# Design review: a minibinder against a Streptosporangiales cytoplasmic protein

The target was a cytoplasmic protein from Streptosporangiales.

Target sequence: MTSDSAAALDPAVTNPEHYQVVFENERVRVLEYTDKPGDRTTRHAHPDSVLVVLSSFRRRMYAADDSAHDLELTAGKVGWLAAQQHAGHNIGDTDSHALFIELKEGARTETGVLGPVGPAVR

Starting binder sequence: HLSELERIFLALGEFASGQGDQEFFDSLADAFVFLYVREGRTEEEAIRFLEENLPPEVKEYLERYKERRRQ

Predicted complex (target, then binder):
Amino acid sequence: MTSDSAAALDPAVTNPEHYQVVFENERVRVLEYTDKPGDRTTRHAHPDSVLVVLSSFRRRMYAADDSAHDLELTAGKVGWLAAQQHAGHNIGDTDSHALFIELKEGARTETGVLGPVGPAVR
Amino acid sequence: HLSELERIFLALGEFASGQGDQEFFDSLADAFVFLYVREGRTEEEAIRFLEENLPPEVKEYLERYKERRRQ
């Protein structure tokens, strides 16, 4: 049996070296994400979240089907992360640092876009 | 980091108010206060920031939040 529950794919459970819970209440959980060049995470699931980028870094994202997409994240950017499963790889030469502000009002993953989407990016 | 937190929590607070969701507003405000203090400010400074920067139509939500935090 290979079914995963949401708890089994919780980033703080699957990747505890990289995700720390820094705040939590009934509707919001804040995770702080850190890594170094070359670090990888195993597959994990995020609920609908706001991503706050605290350092500039390059990240290769892997979707559940292992397709890859490279992102350039810039300190100061804020993005919407629709609920999704992914894994990541720091492919740059700088440390990653970000906050995930998770919204507990249910996952509403319908975009299919891997990684965060900025409101006025283009 | 502070300006990013400020901007996002103003937007989230306005959104929660627009939904009529006081519990969500309060949850977001508590998260903001915690993160603001973690950045070296005080709870009073966090509340003042919200008072000074949330639009008037959101103020009733903030006043109810402030009352809930005081006895």
């Amino acid at each position: 049996m290979t079914s995963d529950s949401a708890a089994a794919l919780d980033p703080a459970v699957t990747n505890p070296e990289h995700y720390q819970v820094v705040f939590e209440n009934e509707r919001v959980r804040v995770l702080e994400y850190t890594d170094k060049p070359g670090d990888r995470t195993t597959r994990h699931a995020h609920p609908d979240s706001v991503l706050v980028v605290l350092s500039s870094f390059r990240r290769r994202m892997y979707a559940a089907d292992d397709s890859a997409h490279d992102l350039e994240l810039t300190a100061g950017k804020v993005g919407w992360l629709a609920a999704q499963q992914h894994a990541g790889h720091n492919i740059g030469d700088t440390d990653s640092h970000a906050l995930f502000i998770e919204l507990k009002e249910g996952a509403r993953t319908e975009t299919g876009v891997l990684g965060p989407v900025g409101p006025a990016v283009r | 980091h502070l300006s990013e937190l400020e901007r996002i929590f103003l937007a989230l607070g306005e959104f929660a108010s627009g939904q009529g969701d006081q519990e969500f507003f309060d949850s977001l405000a508590d998260a903001f206060v915690f993160l603001y203090v973690r950045e070296g400010r005080t709870e009073e400074e966090a509340i003042r920031f919200l008072e000074e920067n949330l639009p008037p139509e959101v103020k009733e939500y903030l006043e109810r939040y402030k009352e809930r935090r005081r006895q």

Every structure described here, and every gain or loss in binding, was a computational estimate rather than a measurement.

## 1. F9L+D30S

With F9L+D30S, predicted engagement with the target faded relative to the starting binder, which served as the reference. Binder F9, in helix 1, had rested against target I101, while D30, in helix 2, had only grazed target F23 and N25. The variant could not be placed reliably, so its contacts were unknown. Leucine may have covered I101 less well than the ring.

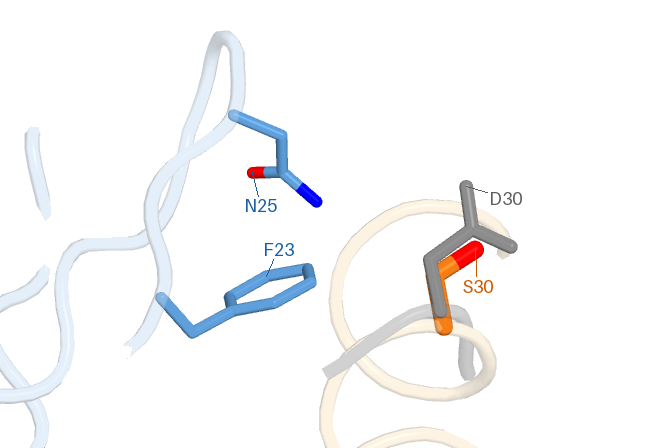
D30S overlaid on the reference pose near target F23 and N25, with the old side chain gray, the new one orange and target residues blue. Only one of the repeated predictions is pictured each time, with dashes for its possible hydrogen bonds; a bond that most other predictions lack is treated as absent in the text.

## 2. L5F+F34K

In silico, the affinity of L5F+F34K declined relative to the reference. Binder L5 had brushed target L99, and binder F34 had lain against target V22 and F23. No dependable complex emerged. Lysine may have suited that nonpolar patch poorly, or the ring at position 5 may have been too bulky.

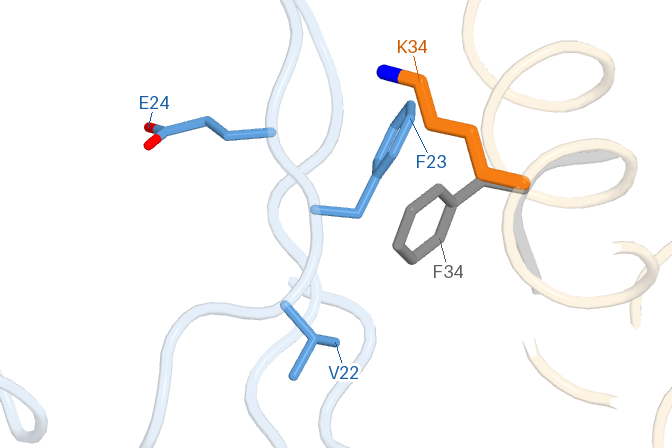
F34K overlaid on the reference pose beside target V22, F23 and E24.

## 3. E23D+R38K

Predicted binding after E23D+R38K was worse than that of the reference. Binder E23 and R38 had formed salt bridges with target R27 and E32, respectively. Both edits preserved charge but shortened the side chain, suggesting that reach or geometry mattered at one site or both, although the variant's placement was uncertain.

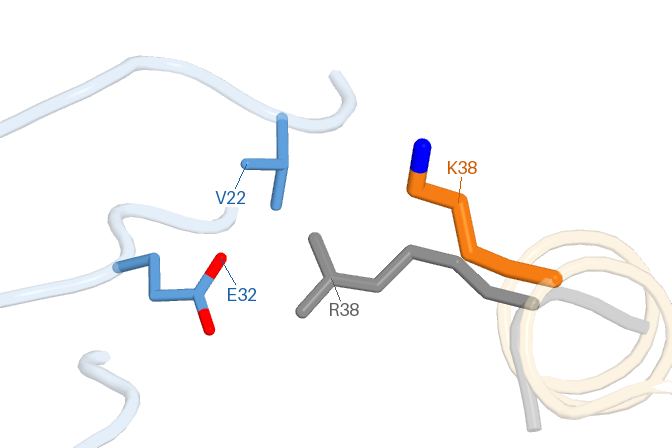
R38K overlaid on the reference pose near target V22 and E32.

## 4. F9Y+E23K

F9Y+E23K had an unfavorable computed effect on binding. Tyrosine added a hydroxyl to the binder ring that had met target I101. Lysine removed a negative charge near target E26, but also replaced the partner of target R27 with a like charge. Either edit could have been costly, and no trustworthy structure distinguished them.

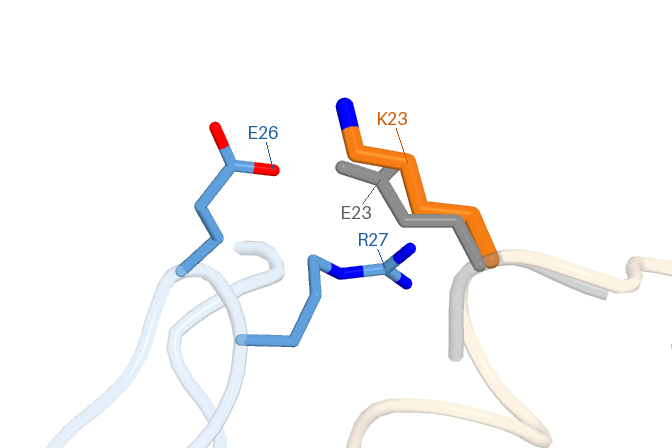
E23K overlaid on the reference pose beside target E26 and R27.

## 5. F9L+D21V

F9L+D21V was classed as affinity-reducing in the prediction. Binder D21, in the loop between helices 1 and 2, had made another salt bridge with target R27, which valine cannot form. F9L again removed the ring beside target I101. The binding mode was unresolved, and neither edit could be blamed alone.

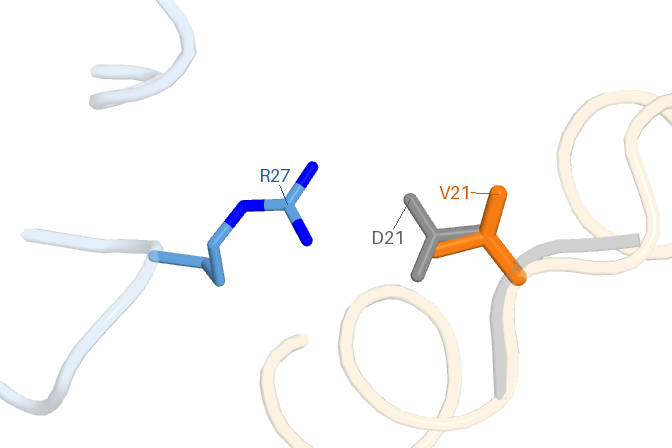
D21V overlaid on the reference pose next to target R27.

## 6. F24Q+S27N

F24Q+S27N was a predicted regression from the reference. Binder F24 had leaned on target R27 and L103, while binder S27 had touched R27 and hydrogen-bonded to the backbone of target N25. The new contacts were uncertain, but glutamine plausibly sacrificed nonpolar contact, and asparagine may have been too long for serine's hydrogen bond.

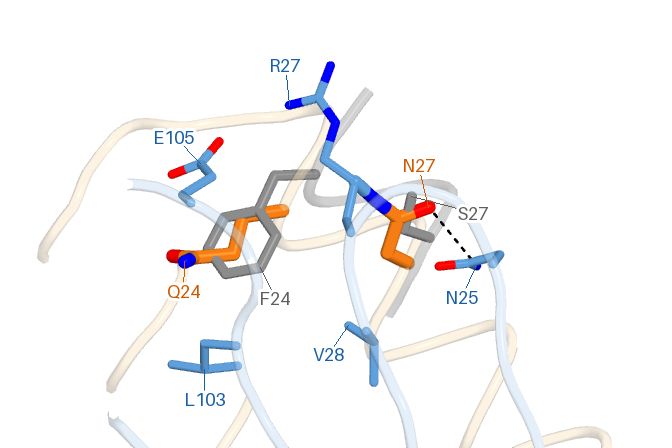
F24Q+S27N with target N25, R27, V28, L103 and E105.

## 7. A31F+F34D

The modelled hold of A31F+F34D on the target weakened. Binder A31 and F34 had both contacted target F23, with F34 also reaching V22. The variant found no convincing placement. A ring at position 31 may have crowded the target's strands, while aspartate would have brought charge to a nonpolar surface.

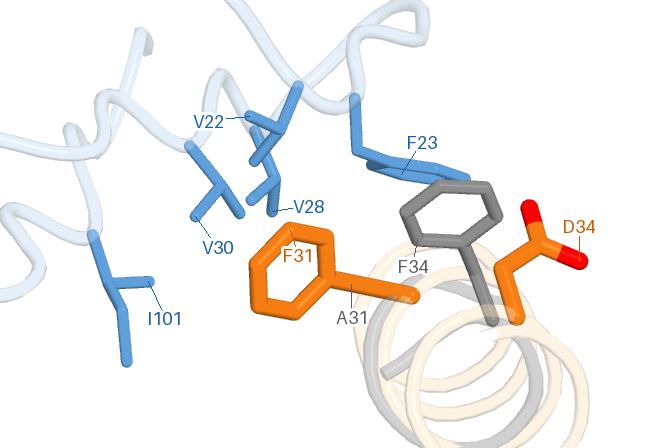
A31F+F34D overlaid on the reference pose among target V22, F23, V28, V30 and I101.

## 8. E23H+L35S

For E23H+L35S, computed affinity fell below that of the reference. Histidine, usually neutral, was unlikely to maintain the salt bridge from binder E23 to target R27. Serine offered little to replace the hydrophobic contact between binder L35 and target V30. Without a reliable complex, both explanations remained inferences.

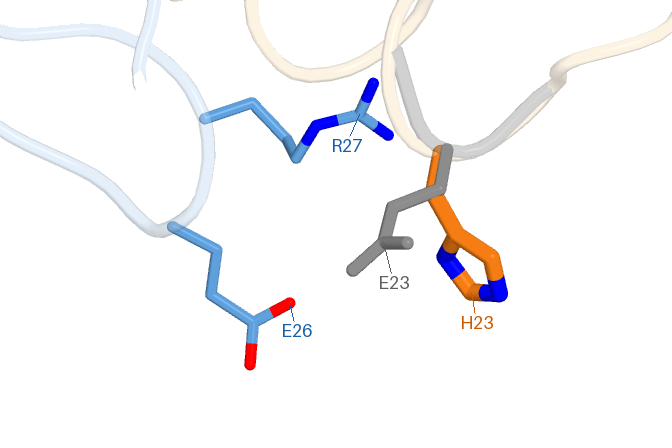
E23H overlaid on the reference pose near target E26 and R27.

## 9. D30F+A31V

After D30F+A31V, the binder was expected to bind less well than the reference. Binder D30 had only skimmed target F23 and N25, so a ring there may have found little to cover. Branched valine may have fitted against target F23 less easily than alanine. Neither new side chain could be located with confidence.

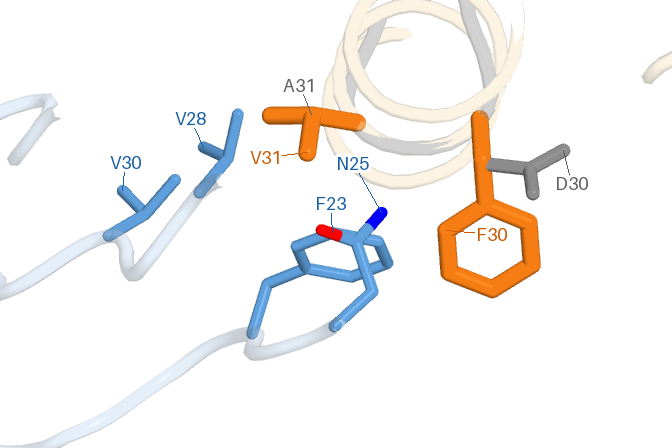
D30F+A31V overlaid on the reference pose with target F23, N25, V28 and V30.

## 10. H1M+L5W

The predicted effect of H1M+L5W was unfavorable. H1, at the binder's N-terminus, had rested on target L54, and binder L5 had lightly touched target L99. The variant's position was unclear. As in design 2, a large aromatic at position 5 accompanied a loss, hinting at limited room, though both designs carried a second edit.

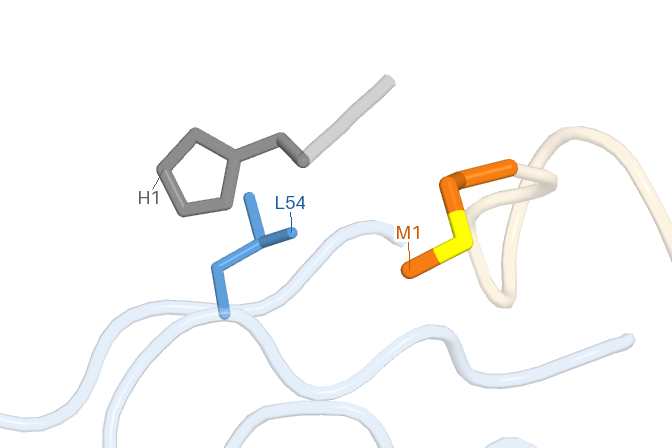
H1M overlaid on the reference pose beside target L54.

## 11. F24Y+R38K

F24Y+R38K ranked as lowering predicted affinity. Tyrosine added a polar group where binder F24 had met target R27 and L103. Lysine lacked the guanidinium group through which binder R38 had paired with target E32. R38K had now appeared in two weaker designs, but neither isolated it or gave a dependable structure.

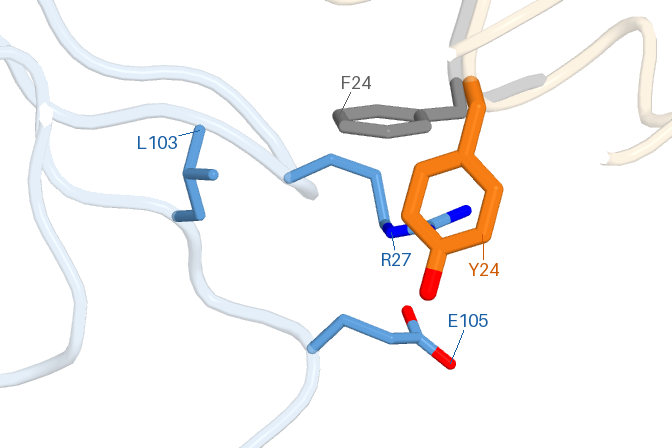
F24Y overlaid on the reference pose near target R27, L103 and E105.

## 12. I8V+S27N

I8V+S27N was a computed step back from the reference. Valine trimmed binder I8, which had sat against target V50 and V78, and the resulting arrangement was uncertain. S27N, shared with design 6, may again have disturbed the hydrogen bond to the backbone of target N25, so the loss need not have come from position 8.

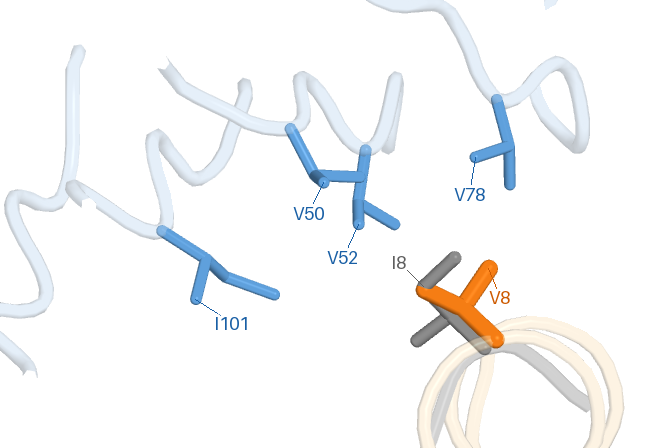
I8V overlaid on the reference pose among target V50, V52, V78 and I101.

## 13. F9T+F34Y

With F9T+F34Y, predicted engagement diminished. Threonine offered much less surface than binder F9 had presented to target I101, and tyrosine added a hydroxyl near target V22 and F23. Greater polarity at these hydrophobic sites was a plausible cause, although the modelled contacts were too doubtful to confirm it.

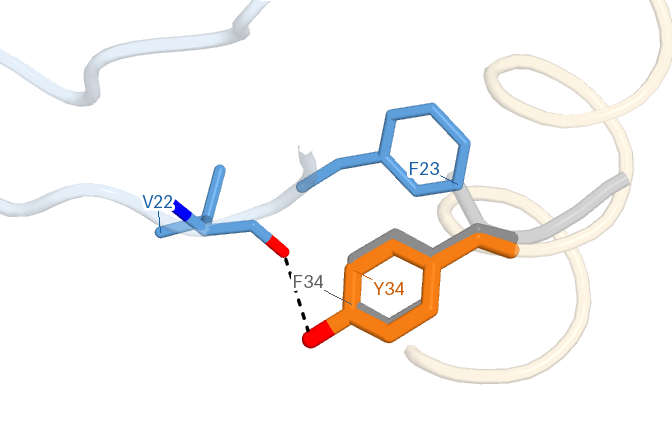
F34Y beside target V22 and F23.

## 14. L12H+A31V

The computed affinity of L12H+A31V dropped relative to the reference. Binder L12 had made glancing contact with target V50, an unpromising neighbor for polar histidine. No clear binding mode emerged. Every design that enlarged binder A31 had now fared worse, consistent with a tight space against target F23.

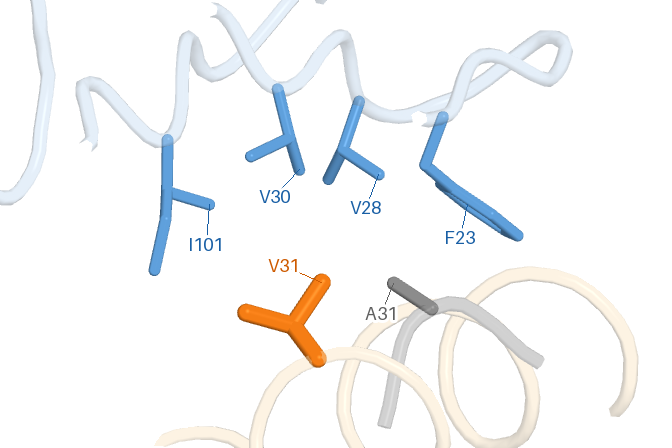
A31V with target F23, V28, V30 and I101.

## 15. F24D+L28I

Modelled binding after F24D+L28I was poorer than that of the reference. Aspartate might have paired with target R27, but it removed the nonpolar surface of binder F24. Isoleucine moved the branch point of binder L28, which had contacted target V28, and is less favorable in helices. The uncertain structure left both explanations open.

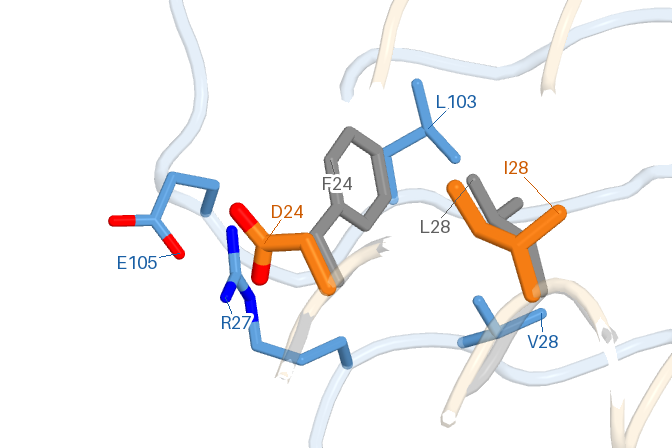
F24D+L28I overlaid on the reference pose near target R27, V28, L103 and E105.

## 16. F24Q+F34H

F24Q+F34H was predicted to harm binding. Both of these helix 2 phenylalanines gave way to polar residues, one beside target R27 and L103 and the other beside target V22 and F23. The variant could not be positioned securely, perhaps because the helix had lost too much hydrophobic surface.

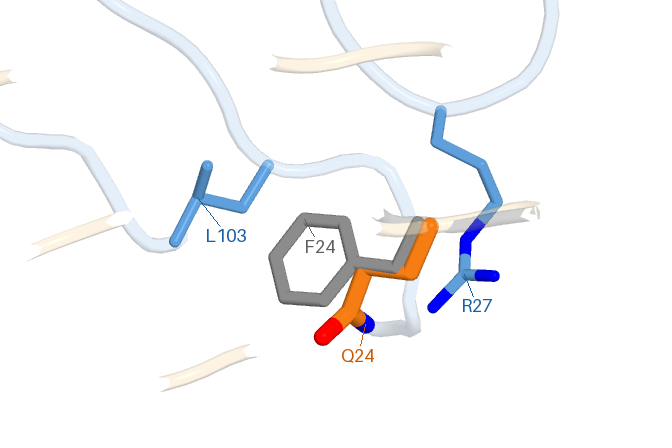
F24Q overlaid on the reference pose beside target R27 and L103.

## 17. H1V+F24Q

The prediction placed H1V+F24Q among the affinity-reducing designs, and the starting binder remained the reference. Valine replaced the binder histidine that had met target L54, and the new contacts were undetermined. F24Q had now fared worse with three different partners, suggesting that glutamine was a poor match near target R27 and L103.

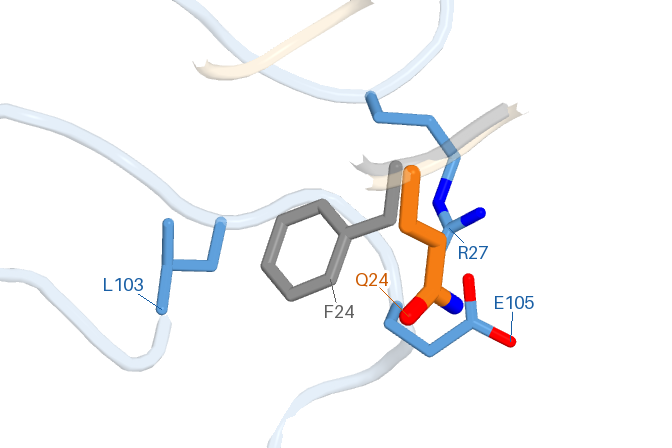
F24Q overlaid on the reference pose with target R27, L103 and E105.

## 18. L5Q+I8A

L5Q+I8A was a predicted improvement and became the new reference. Binder Q5 lightly touched target V52, L54 and L99, where leucine had brushed only L99. Binder A8 kept just a faint contact with target V50 and V78, against which isoleucine had packed. The binder shifted, and its H1 lost contact with target L54.

These contacts did not by themselves explain the gain. Less bulk on helix 1 may have let the binder settle better as a whole, but neither edit was tested alone.

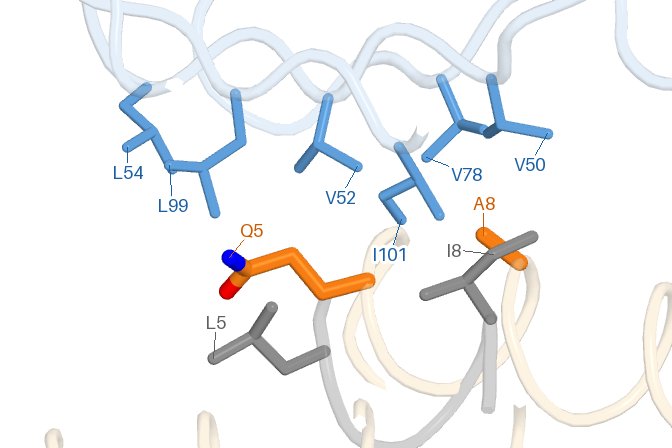
L5Q+I8A among target V50, V52, L54, V78, L99 and I101.

## 19. F24L+Y65F

With F24L+Y65F added to L5Q+I8A, predicted engagement intensified greatly, and both new edits were kept. Binder L24 still lay against target R27 but gave up phenylalanine's contact with target L103. Binder position 65, in helix 4, had no consistent target contact as either tyrosine or phenylalanine. New packing appeared along helix 1, where binder E4 met target V52, A11 met target L114 and F15 met target A107.

Leucine stayed nonpolar while taking less room, unlike the glutamine, aspartate and tyrosine tried there, and may have allowed a closer fit. Y65F could also have helped through the binder's own fold, so the credit belonged to the pair.

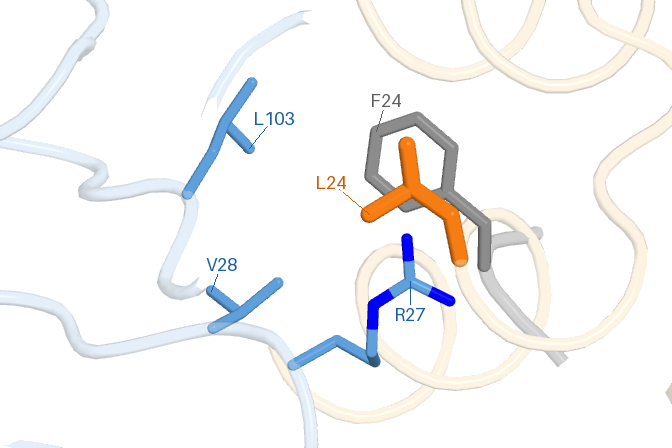
F24L beside target R27, V28 and L103.

## The final design and what the target wants

The best design was design 19, which carried L5Q+I8A+F24L+Y65F. It was predicted to bind far better than the starting binder, and its interface was modelled with confidence.

Final binder sequence: HLSEQERAFLALGEFASGQGDQELFDSLADAFVFLYVREGRTEEEAIRFLEENLPPEVKEYLERFKERRRQ

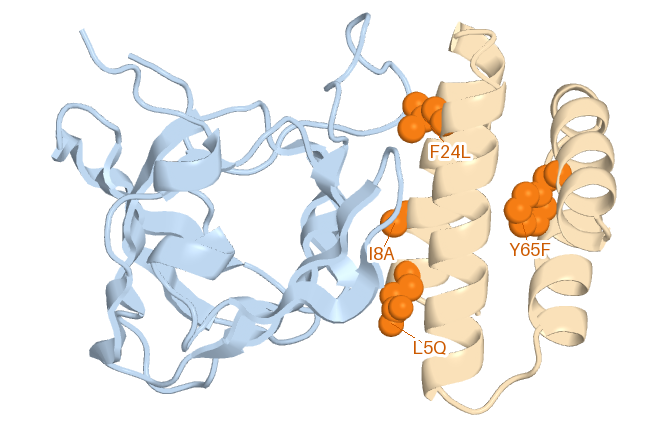
The whole final complex, with the target pale blue, the binder pale orange and the side chains that differ from the start as orange spheres.

The predictions favored a hydrophobic binder face laid across the target's strands. On helix 1, binder F9 and L12 covered target I101, with L12 also reaching V50. On helix 2, binder L28 met target V28, A31 met F23, F34 met V22 and F23, and L35 met V30. Binder A11 and F15 extended this face to the target loop carrying A107, T111 and L114, while binder E4 rested against target V52 and G76, and binder Q5 against target L99.

Around that face, the favored design had matched polar partners. Acidic binder D21 paired with target R27 and R108, binder E23 with target R27 despite nearby E26, and binder R38 with target E32. Binder S27 and R7 hydrogen-bonded to the target backbone at N25 and G76, respectively, and binder Q19 to target T109.

The predictions appeared to reward fit over bulk, favoring glutamine at binder position 5, alanine at 8 and 31, and leucine at 24. They disfavored designs with aromatics at 5, larger residues at 27 or 31, added polarity at 9, 12, 24, 34 or 35, or altered salt-bridging residues, even with charge preserved. Because all edits came in pairs, these single-position preferences remained inferences.